Interviewer: The target is the Holliday junction resolvase RecU from Clostridia, possibly one domain of it. Target sequence: MDVIFISEIKNTYANRGITLENKITQKCNEYIKKDIAYIYKIPTNWVVIRKGKKIISAFPKKKSIIDYIGTYKGMAIGIEAKSTTNTTSFPFSNIADHQWNFFKKWCNQAKGYYIVWFKKIDKIFLVDAKNMQKAKDTLGRKSVPLNWFKNNAIELGNDIDFIKYIK
The binder is a 64-residue miniprotein. Starting sequence: MTEFEKRLEEVKKNGSTKESRAALLEKLLKLIAEAADKISDDEEDEFIDKFIKDMAEILKVIRK

This is the structural model for those sequences.
């Protein structure tokens, strides 16, 4: 039985519906081509179990560190992508404990952001990770209402042109 | 000298062309993903702390 690593799984026709990560990656590639910012998706490694040449199982080897990392105007930047089918709120439980812990440490030295997509209403927000943590600590709720995003985050267009709002 | 430190020095030596920076950063991220696959659970916090410190340093060098 052979075990191999697959760092990325490319989308097929069945996945031609756009994921948030595909949108962000496309925009990041534009930033690189235009020499605006250098932000890269960190690969997710998969453990692939084979019998001969046939793949019989696959699973993620490790939880990801962070979705995107890079640099803009001398700032180190980390980005985590989140989607929800909820229309009125974003549950804090959609952010894993290791993600909270990563940004708690990262934001001492660098800039951290969530990009949050409310899929059913097609609204996308850029959220400073420190502000998301503050909401978790102070709202007394298990979720962040959509109105909080409208007042405390930056709504992005469908092109997800986020870099101009990072300062 | 760790593999990460070797890659940081390569970034410094190879200069600041767009192609050079992109290629080295891509190689570095791949090596970090491979290293993360090999660490034990009790090493994870130390790995993350070192990752954050080293990435903040290298990202400043790349975009000066």
């Amino acid at each position: 039985m052979d075990v191999i690593f697959i760092s990325e799984i490319k989308n097929t026709y069945a996945n031609r519906g756009i994921t948030l990560e595909n949108k962000i990656t496309q925009k990041c590639n534009e930033y690189i081509k235009k020499d605006i910012a250098y932000i890269y998706k960190i690969p997710t490694n998969w453990v692939v179990i084979r019998k001969g040449k046939k793949i019989i199982s696959a699973f993620p080897k490790k939880k990801s560190i962070i979705d995107y990392i890079g640099t803009y105007k001398g700032m180190a930047i980390g980005i985590e992508a989140k989607s929800t089918t909820n229309t009125t709120s974003f549950p804090f439980s959609n952010i894993a404990d290791h993600q909270w812990n990563f940004f708690k440490k990262w934001c001492n030295q660098a800039k951290g952001y969530y990009i949050v997509w409310f899929k059913k209403i097609d609204k996308i927000f850029l959220v400073d990770a420190k502000n998301m943590q503050k909401a978790k600590d102070t709202l007394g709720r298990k979720s962040v209402p959509l109105n909080w995003f409208k007042n405390n985050a930056i709504e992005l267009g469908n092109d997800i042109d986020f870099i101009k709002y990072i300062k | 000298m760790t593999e990460f430190e070797k890659r940081l020095e390569e970034v410094k030596k190879n200069g600041s062309t767009k192609e050079s920076r992109a290629a080295l950063l891509e190689k570095l991220l791949k090596l970090i993903a491979e290293a993360a696959d090999k660490i034990s659970d009790d090493e994870e916090d130390e790995f993350i702390d070192k990752f954050i410190k080293d990435m903040a340093e290298i990202l400043k060098v790349i975009r000066k």
Where on the target does it sit?

Designer: On a patch with a greasy middle and charged edges. Strands supply Tyr38, Tyr40, Ile69, Gly70, Thr71 and Ala76; loops supply Asp35, Ile42, Pro43, Asn45, Lys63 and Ile65; a helix supplies His98, Phe102, Lys105 and Trp106. The binder faces it with its second and third helices. Every structure and ranking here is computed by a prediction model, and none has been tested in the laboratory. The starting design has no settled predicted pose.

Interviewer: Take alanine in place of Leu25 on the binder's second helix, with glutamate in place of Leu59 on its third.

Designer: The variant ranks about level with the start, which stays the current lead. Neither position has a dependable contact before or after, so the model offers no explanation and little to learn about either residue.

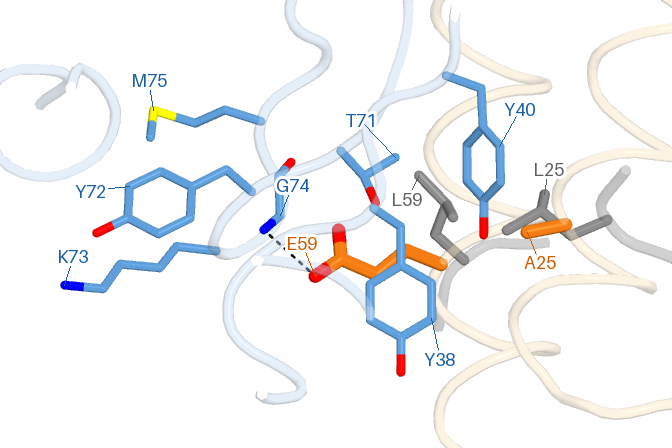
Alanine at 25 and glutamate at 59 near target residues Tyr38, Tyr40, Thr71 and Gly74, with the old side chains gray, the new ones orange and the target's residues blue; the old binder is laid onto the new pose. The close-ups each come from a single predicted structure, whose polar contacts are dashed; the text counts only contacts that most of the models share.

Interviewer: Next, alanine in place of Leu29 on the second helix and tyrosine in place of Glu44 on the third.

Designer: The modelled interface improves, and this variant becomes the current lead. A pose now appears. Tyr44 lies against the target's Lys63 and His98, with hydrogen bonds to His98 and to the backbone of Ser64. Ala29 makes only light contact with Tyr40, Lys41, Ile42 and Pro43. Tyrosine probably suits its spot by offering both a ring and a hydroxyl, but the two substitutions came together, so neither can claim the gain.

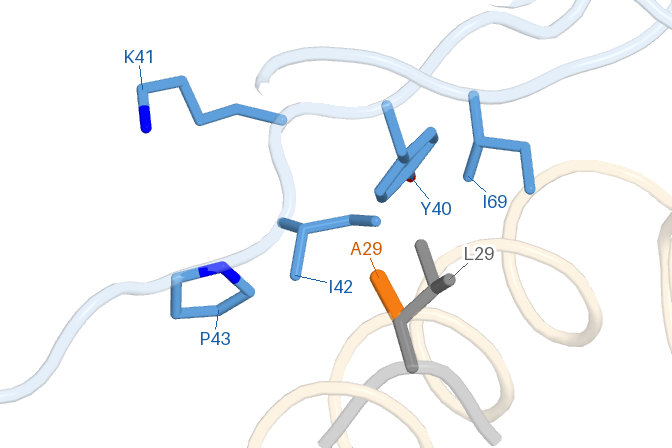
Alanine in place of Leu29, near target residues Tyr40, Lys41, Ile42, Pro43 and Ile69.

Interviewer: On that lead, glutamine in place of Lys60 and lysine in place of Arg63, both late in the third helix?

Designer: No real change, so the lead stands. Lys60 had a hydrogen bond to the backbone of the target's Gln109, and Gln60 has no steady contact. Position 63 has none with either residue. The lost hydrogen bond seems to have been worth little.

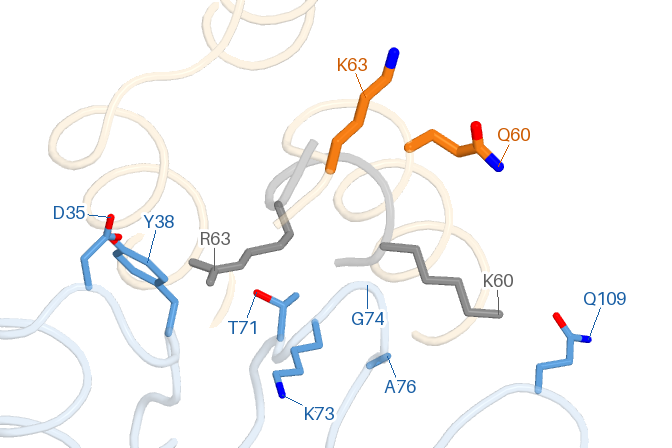
Lysine in place of Arg63 and glutamine in place of Lys60, near target residues Lys73, Gly74 and Gln109.

Interviewer: Now threonine in place of Tyr44, and threonine in place of Ile52, further along the same helix.

Designer: It ranks far worse, and the lead is kept. Tyr44 had its contacts with Lys63, Ser64 and His98, while Ile52 packed against Phe102, Lys105 and Trp106. With both replaced, the model no longer settles on a pose. Threonine is smaller than either residue and likely covers less of the surface, though the pair can't be separated.

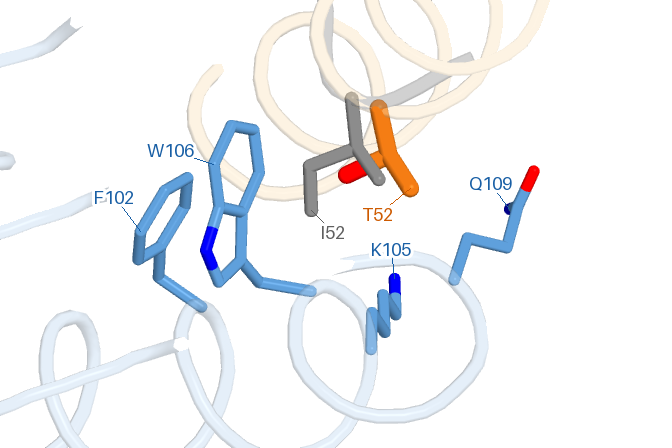
Threonine in place of Ile52, near target residues Phe102, Lys105, Trp106 and Gln109.

Interviewer: A single substitution: valine in place of Phe51, mid-helix three.

Designer: A large predicted gain, and the new current lead. Phe51 packed against Ile65, Ile69 and Phe102; Val51 meets the same three only lightly. Elsewhere, Ile62 now packs on Thr71 and Arg63 hydrogen-bonds to the backbone of Gly74, while Arg21, Ala36 and Ile48 each lose a contact. Perhaps the smaller side chain relieves crowding, but the contact list alone doesn't account for so large a gain.

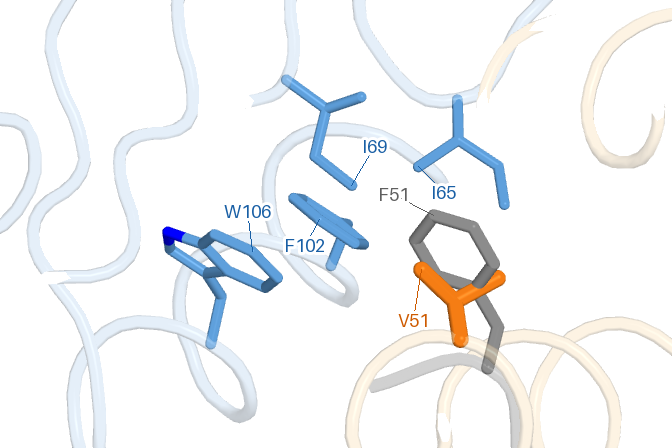
Valine in place of Phe51, near target residues Ile65, Ile69, Phe102 and Trp106.

Interviewer: Three at once: glutamate in place of Leu25, leucine in place of Ile32 and leucine in place of Arg63.

Designer: The modelled interface deteriorates badly, so the lead is unchanged. Leu25 had packed on Tyr38, Tyr40, Gly70 and Thr71, Ile32 on Ile42, and Arg63 had its hydrogen bond to Gly74. All of that goes, along with a confident pose. A charged glutamate probably fits poorly where leucine had been packed, but the blame can't be divided among the three.

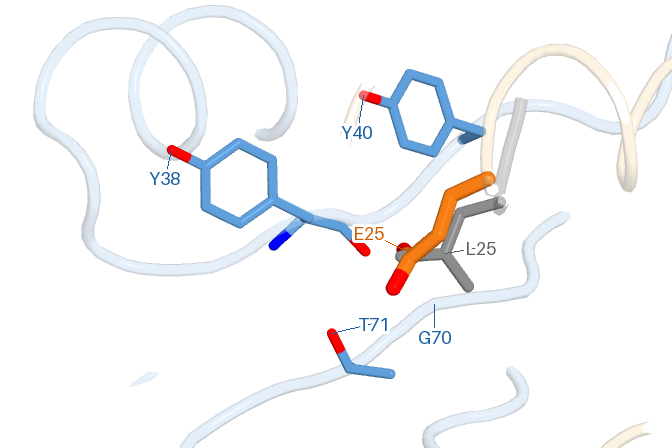
Glutamate in place of Leu25, near target residues Tyr38, Tyr40, Gly70 and Thr71, with the variant laid onto the earlier design's pose.

Interviewer: Leucine in place of Ala33, alone, on helix two?

Designer: Far worse, and not carried forward. Ala33 packs on the target's Pro43; Leu33 does too and adds Asn45. There are other new contacts, including a salt bridge from Arg21 to Asp35, against one loss, Arg63's hydrogen bond to Gly74. On contacts alone this should look fine. The likeliest reading is that leucine is too bulky for a close-fitting spot.

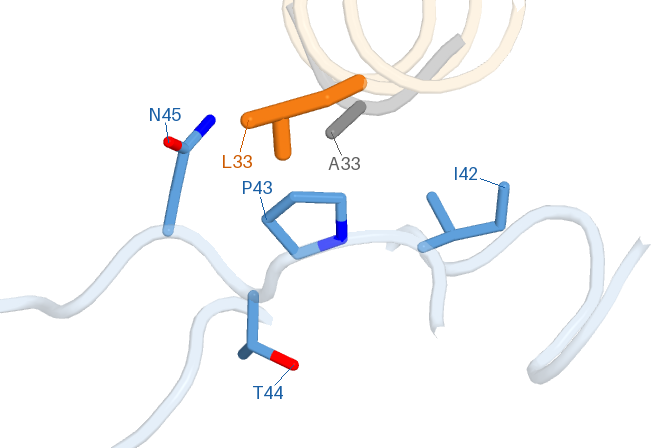
Leucine in place of Ala33, near target residues Ile42, Pro43, Thr44 and Asn45.

Interviewer: Tyrosine in place of Asp41 and glutamine in place of Asp49, both on helix three.

Designer: This variant ranks worse, and the lead stays. Asp41 forms a salt bridge with Lys63, and Asp49 one with Lys105. Tyr41 and Gln49 merely graze those lysines. New contacts from Arg21, Ile32 and Ile39 don't make up for it. Removing two negative charges that face positive ones is a plausible cause, with the shares unknown.

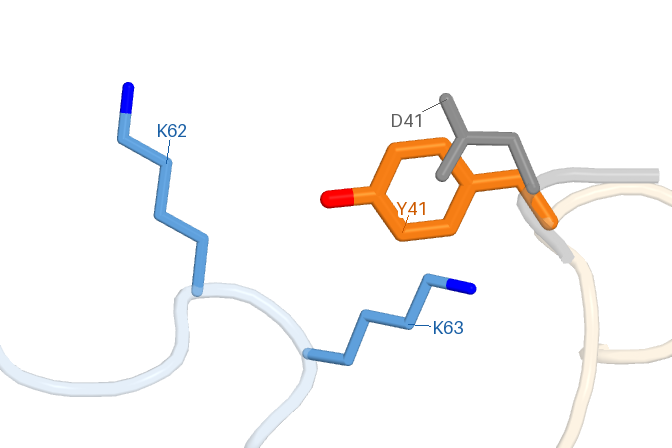
Tyrosine in place of Asp41, near target residues Lys62 and Lys63.

Interviewer: Glutamate in place of Asp37 at the end of helix two, and aspartate in place of Ser40 in the loop after it.

Designer: The ranking hardly moves, so the lead remains. Glu37 keeps Asp37's hydrogen bond and packing with Asn45, losing only the contact with Lys61. Position 40 has no steady contact either way. Keeping the acidic group probably keeps most of what position 37 was doing.

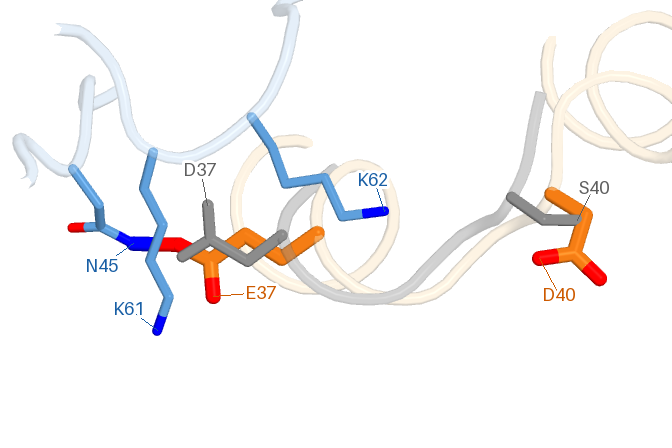
Glutamate in place of Asp37 and aspartate in place of Ser40, near target residues Asn45, Lys61 and Lys62.

Interviewer: Phenylalanine in place of both Leu25 and Leu28, plus asparagine in place of Asp37?

Designer: Again about even, and the lead holds. Phe25 packs on the same Tyr38, Tyr40, Gly70 and Thr71 as leucine did. Phe28 packs firmly on Ile69, which Leu28 only brushed. Asn37 loses the side chain's hydrogen bond to Asn45 but gains one from its own backbone to Lys61. The greasy surface apparently accepts aromatic rings here without a net predicted benefit.

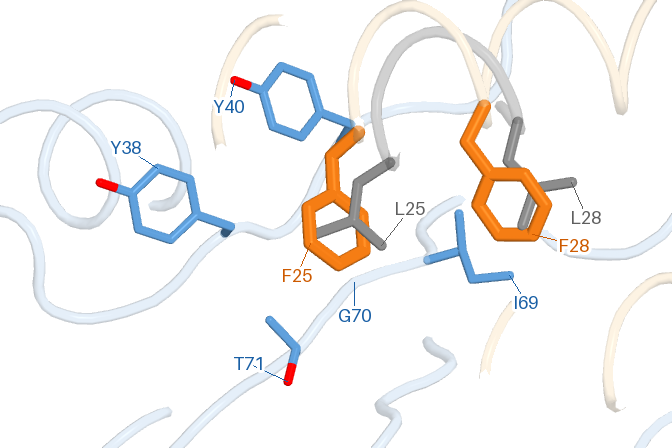
Phenylalanine in place of Leu25 and Leu28, near target residues Tyr38, Tyr40, Ile69, Gly70 and Thr71.

Interviewer: Tryptophan in place of Lys18, at the start of helix two.

Designer: A large predicted loss; the lead is retained. Lys18 packs on Asp35 and Tyr38, whereas Trp18 packs on Ile32 and Tyr38. Arg21 picks up a salt bridge with Asp35, but Ala22 loses Tyr38 and Arg63 loses Gly74. Lysine's positive charge suits the acidic Asp35, and tryptophan has none to offer, which may be part of the reason.

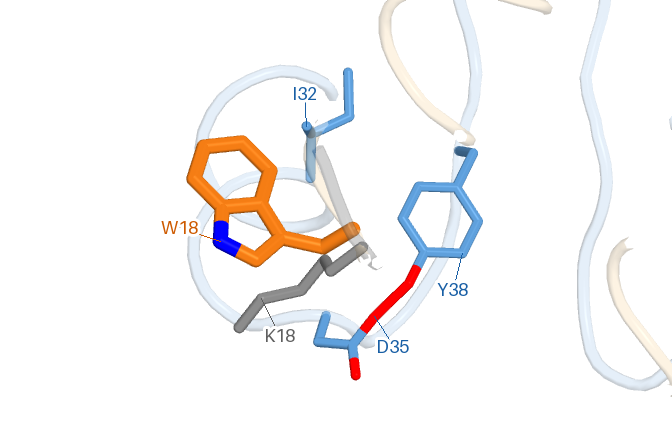
Tryptophan in place of Lys18, near target residues Ile32, Asp35 and Tyr38, with the old binder laid onto the new pose.

Interviewer: Lysine in place of Glu26, valine in place of Ile32 and alanine in place of Asp37, all on helix two.

Designer: Essentially unchanged, so nothing is carried forward. Lys26 packs on Tyr40 just as Glu26 did. Val32 keeps Ile42 and adds Ile65. Ala37 still packs on Asn45, without the hydrogen bond or Lys61. The charge at 26 and the acid at 37 seem dispensable, unless effects cancel within the trio.

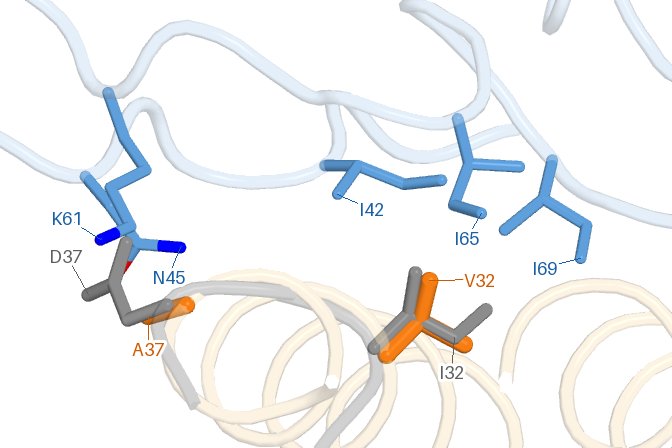
Alanine in place of Asp37 and valine in place of Ile32, near target residues Ile42, Asn45, Lys61, Ile65 and Ile69.

Interviewer: And on helix three, serine in place of Asp49, glutamine in place of Ile52 and glutamine in place of Leu59?

Designer: The variant falls far behind the lead, which stays. Asp49 had its salt bridge with Lys105, Ile52 packed on Lys105 and Trp106, and Leu59 on Ala76. The confident pose disappears. One charge and two greasy side chains are lost together, a likely cause that can't be split further.

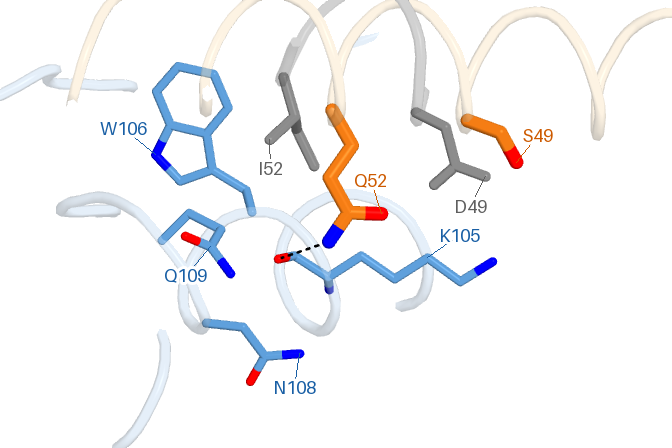
Glutamine in place of Ile52 and serine in place of Asp49, near target residues Lys105, Trp106, Asn108 and Gln109.

Interviewer: Methionine in place of Leu25, isoleucine in place of Phe47 and tyrosine in place of Arg63.

Designer: Much worse, with the lead untouched. Yet Met25 keeps leucine's contacts and adds Ile69, and Ile47 still packs on Ile65. Tyr63 swaps the hydrogen bond to Gly74's backbone for one to Lys73's, and packs on both residues. Ile62 loses Thr71. These contacts don't explain the size of the drop.

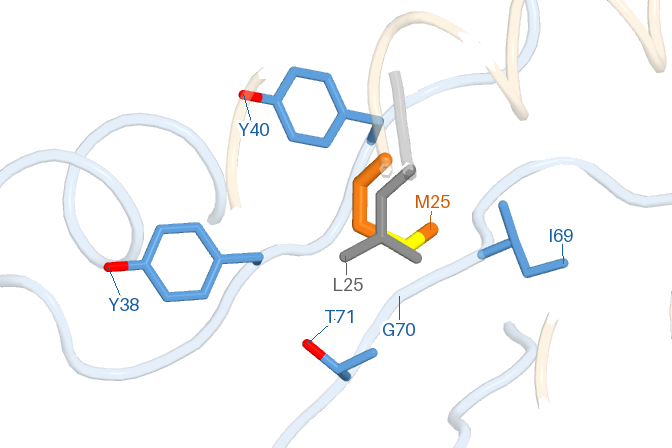
Methionine in place of Leu25, near target residues Tyr38, Tyr40, Ile69, Gly70 and Thr71.

Interviewer: Leucine in place of Ala33 and of Ala36, with phenylalanine in place of Leu59?

Designer: Another steep predicted loss, so the lead is kept. All three new side chains touch more: Leu33 adds Asn45, Leu36 packs on Ser64 and Ile65, and Phe59 reaches Thr71, Gly74 and Met75 as well as Ala76. Meanwhile Leu25, Ala29 and Tyr44 each lose a contact. Leucine at 33 also did badly alone, so its bulk probably contributes; the other two remain unresolved.

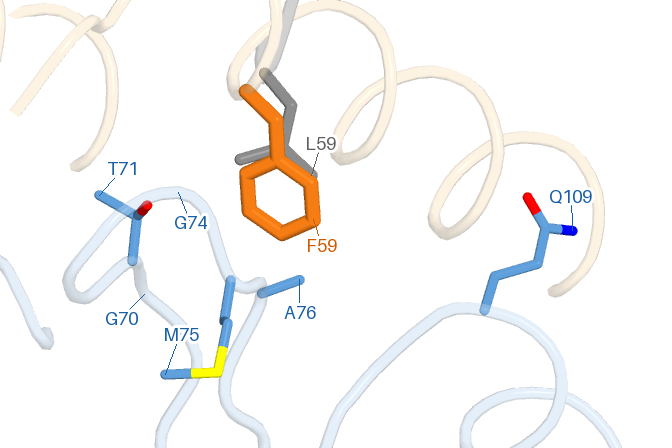
Phenylalanine in place of Leu59, near target residues Gly70, Thr71, Gly74, Met75, Ala76 and Gln109.

Interviewer: Lysine in place of Ala22 and valine in place of Leu25.

Designer: The variant ranks better and becomes the current lead. Lys22 packs on Tyr38, as Ala22 did. Val25 keeps Tyr40 and Gly70 but gives up Tyr38 and Thr71. Elsewhere, Ile32 gains Ile69 and Leu59 gains Met75. A smaller greasy residue at 25 may let its neighbors settle better, though the two substitutions aren't separated.

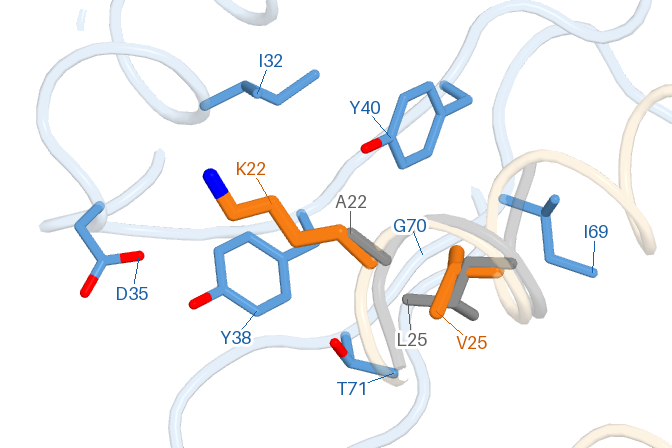
Valine in place of Leu25 and lysine in place of Ala22, near target residues Asp35, Tyr38, Tyr40, Gly70 and Thr71.

Interviewer: On this lead, lysine in place of Glu26 and glutamine in place of Ala36.

Designer: No meaningful difference, and the lead stays put. Lys26 again packs on Tyr40. Gln36 packs on Ser64 and its side chain hydrogen-bonds to the backbone of Ile65, where Ala36 only grazed Lys63. But Ala29 loses Ile42, and Asp37 trades Asn45 for Lys62. Those losses may offset glutamine's new polar contact.

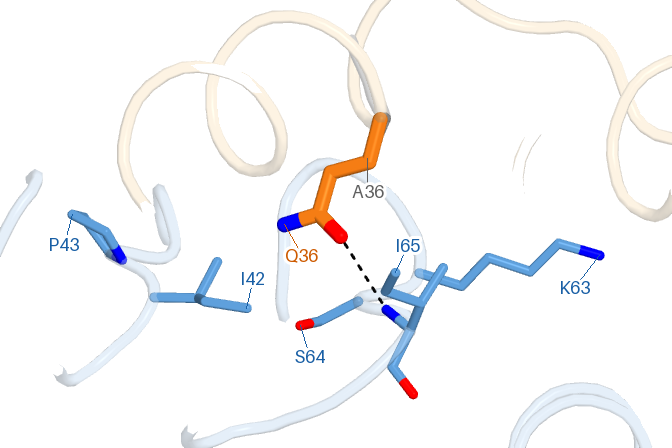
Glutamine in place of Ala36, near target residues Ile42, Pro43, Lys63, Ser64 and Ile65.

Interviewer: Asparagine in place of Asp41 and glutamine in place of Leu59, both on helix three.

Designer: It ranks worse and is not adopted. Asn41 loses the salt bridge with Lys63 and has no steady contact. Gln59 hydrogen-bonds to the backbone of Gly74 but packs only on Ala76, where Leu59 also covered Thr71, Gly74 and Met75. Lost charge pairing and lost greasy packing both fit the result, in unknown proportion.

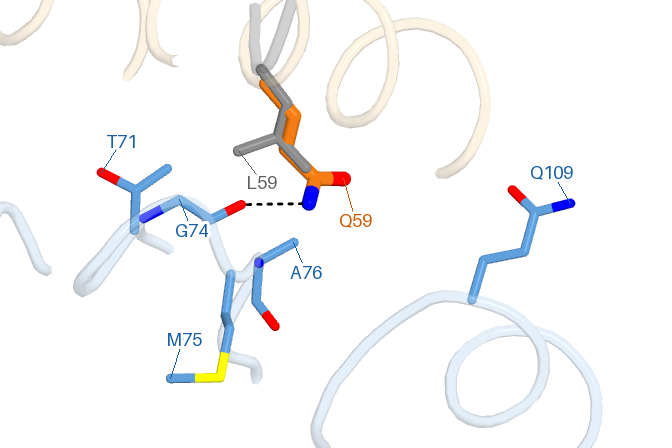
Glutamine in place of Leu59, near target residues Thr71, Gly74, Met75, Ala76 and Gln109.

Interviewer: Glycine in place of Ala33, glutamine in place of Ala36 and alanine in place of Asp37?

Designer: The modelled interface improves, and this variant takes over as the current lead. Gly33 gives up Pro43 but keeps its backbone hydrogen bond to Asn45. Gln36 again packs on Ser64 and bonds to Ile65's backbone. Ala37 retains only its packing on Asn45. Val51 gains Ile65, while Ala29 and Leu59 lose some contacts. Less bulk at 33 may help, but no variant isolates it.

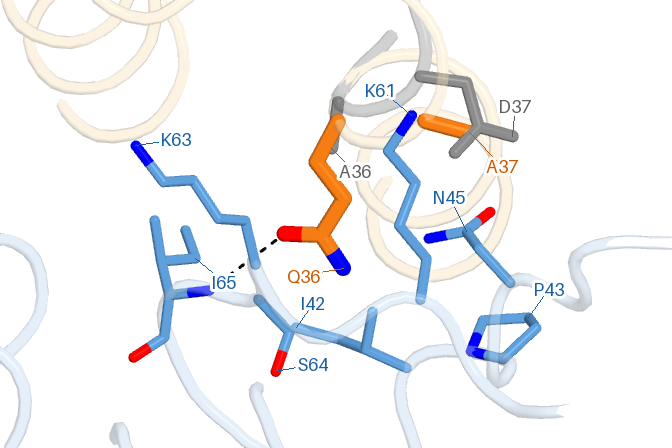
Glutamine in place of Ala36 and alanine in place of Asp37, near target residues Asn45, Lys61, Lys63, Ser64 and Ile65.

Interviewer: So which design ends up best?

Designer: That last one. It ranks far better than the start, with a confident predicted interface; whether it binds is unknown. Final sequence: MTEFEKRLEEVKKNGSTKESRKALVEKLAKLIGEAQAKISDDEYDEFIDKVIKDMAEILKVIRK

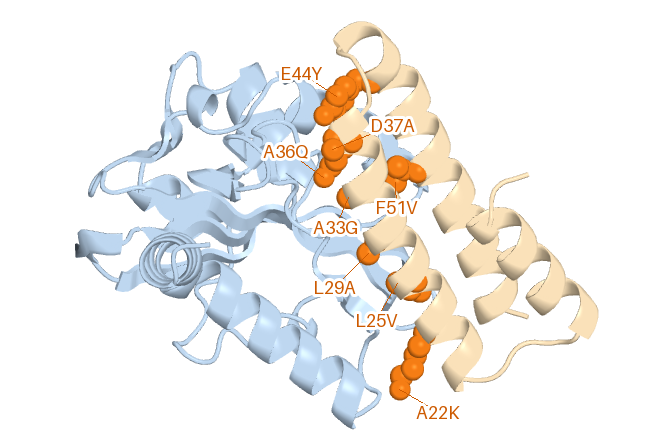
The whole final complex, with the target pale blue, the binder pale orange and the side chains that differ from the start shown as orange spheres.

Interviewer: What does this target want from a binder?

Designer: The predictions favor greasy side chains on helix three over the target's center: Ile52 against Lys105 and Trp106, and Leu59 by Ala76. Polar replacements at either position came with losses, always alongside other substitutions. At 51, valine is clearly preferred to phenylalanine, a result from a single substitution.

At the edges, charge should match charge. Asp41 faces Lys63 and Asp49 faces Lys105, and every variant lacking either acid ranks worse, though never in isolation. Lys18 pairs with Asp35, and tryptophan there does badly on its own. Tyr44 suits the area around Lys63 and His98, though its gain was shared with Ala29.

Helix two needs to stay slim where it passes Pro43 and Asn45: leucine at 33 is heavily penalized even alone, while glycine appears in the best design. Position 25 favors a modest greasy residue such as valine, with glutamate a poor prospect. Positions 26 and 37 look permissive. Above all, avoid judging by contact alone, since several variants that touch more of the target rank far worse.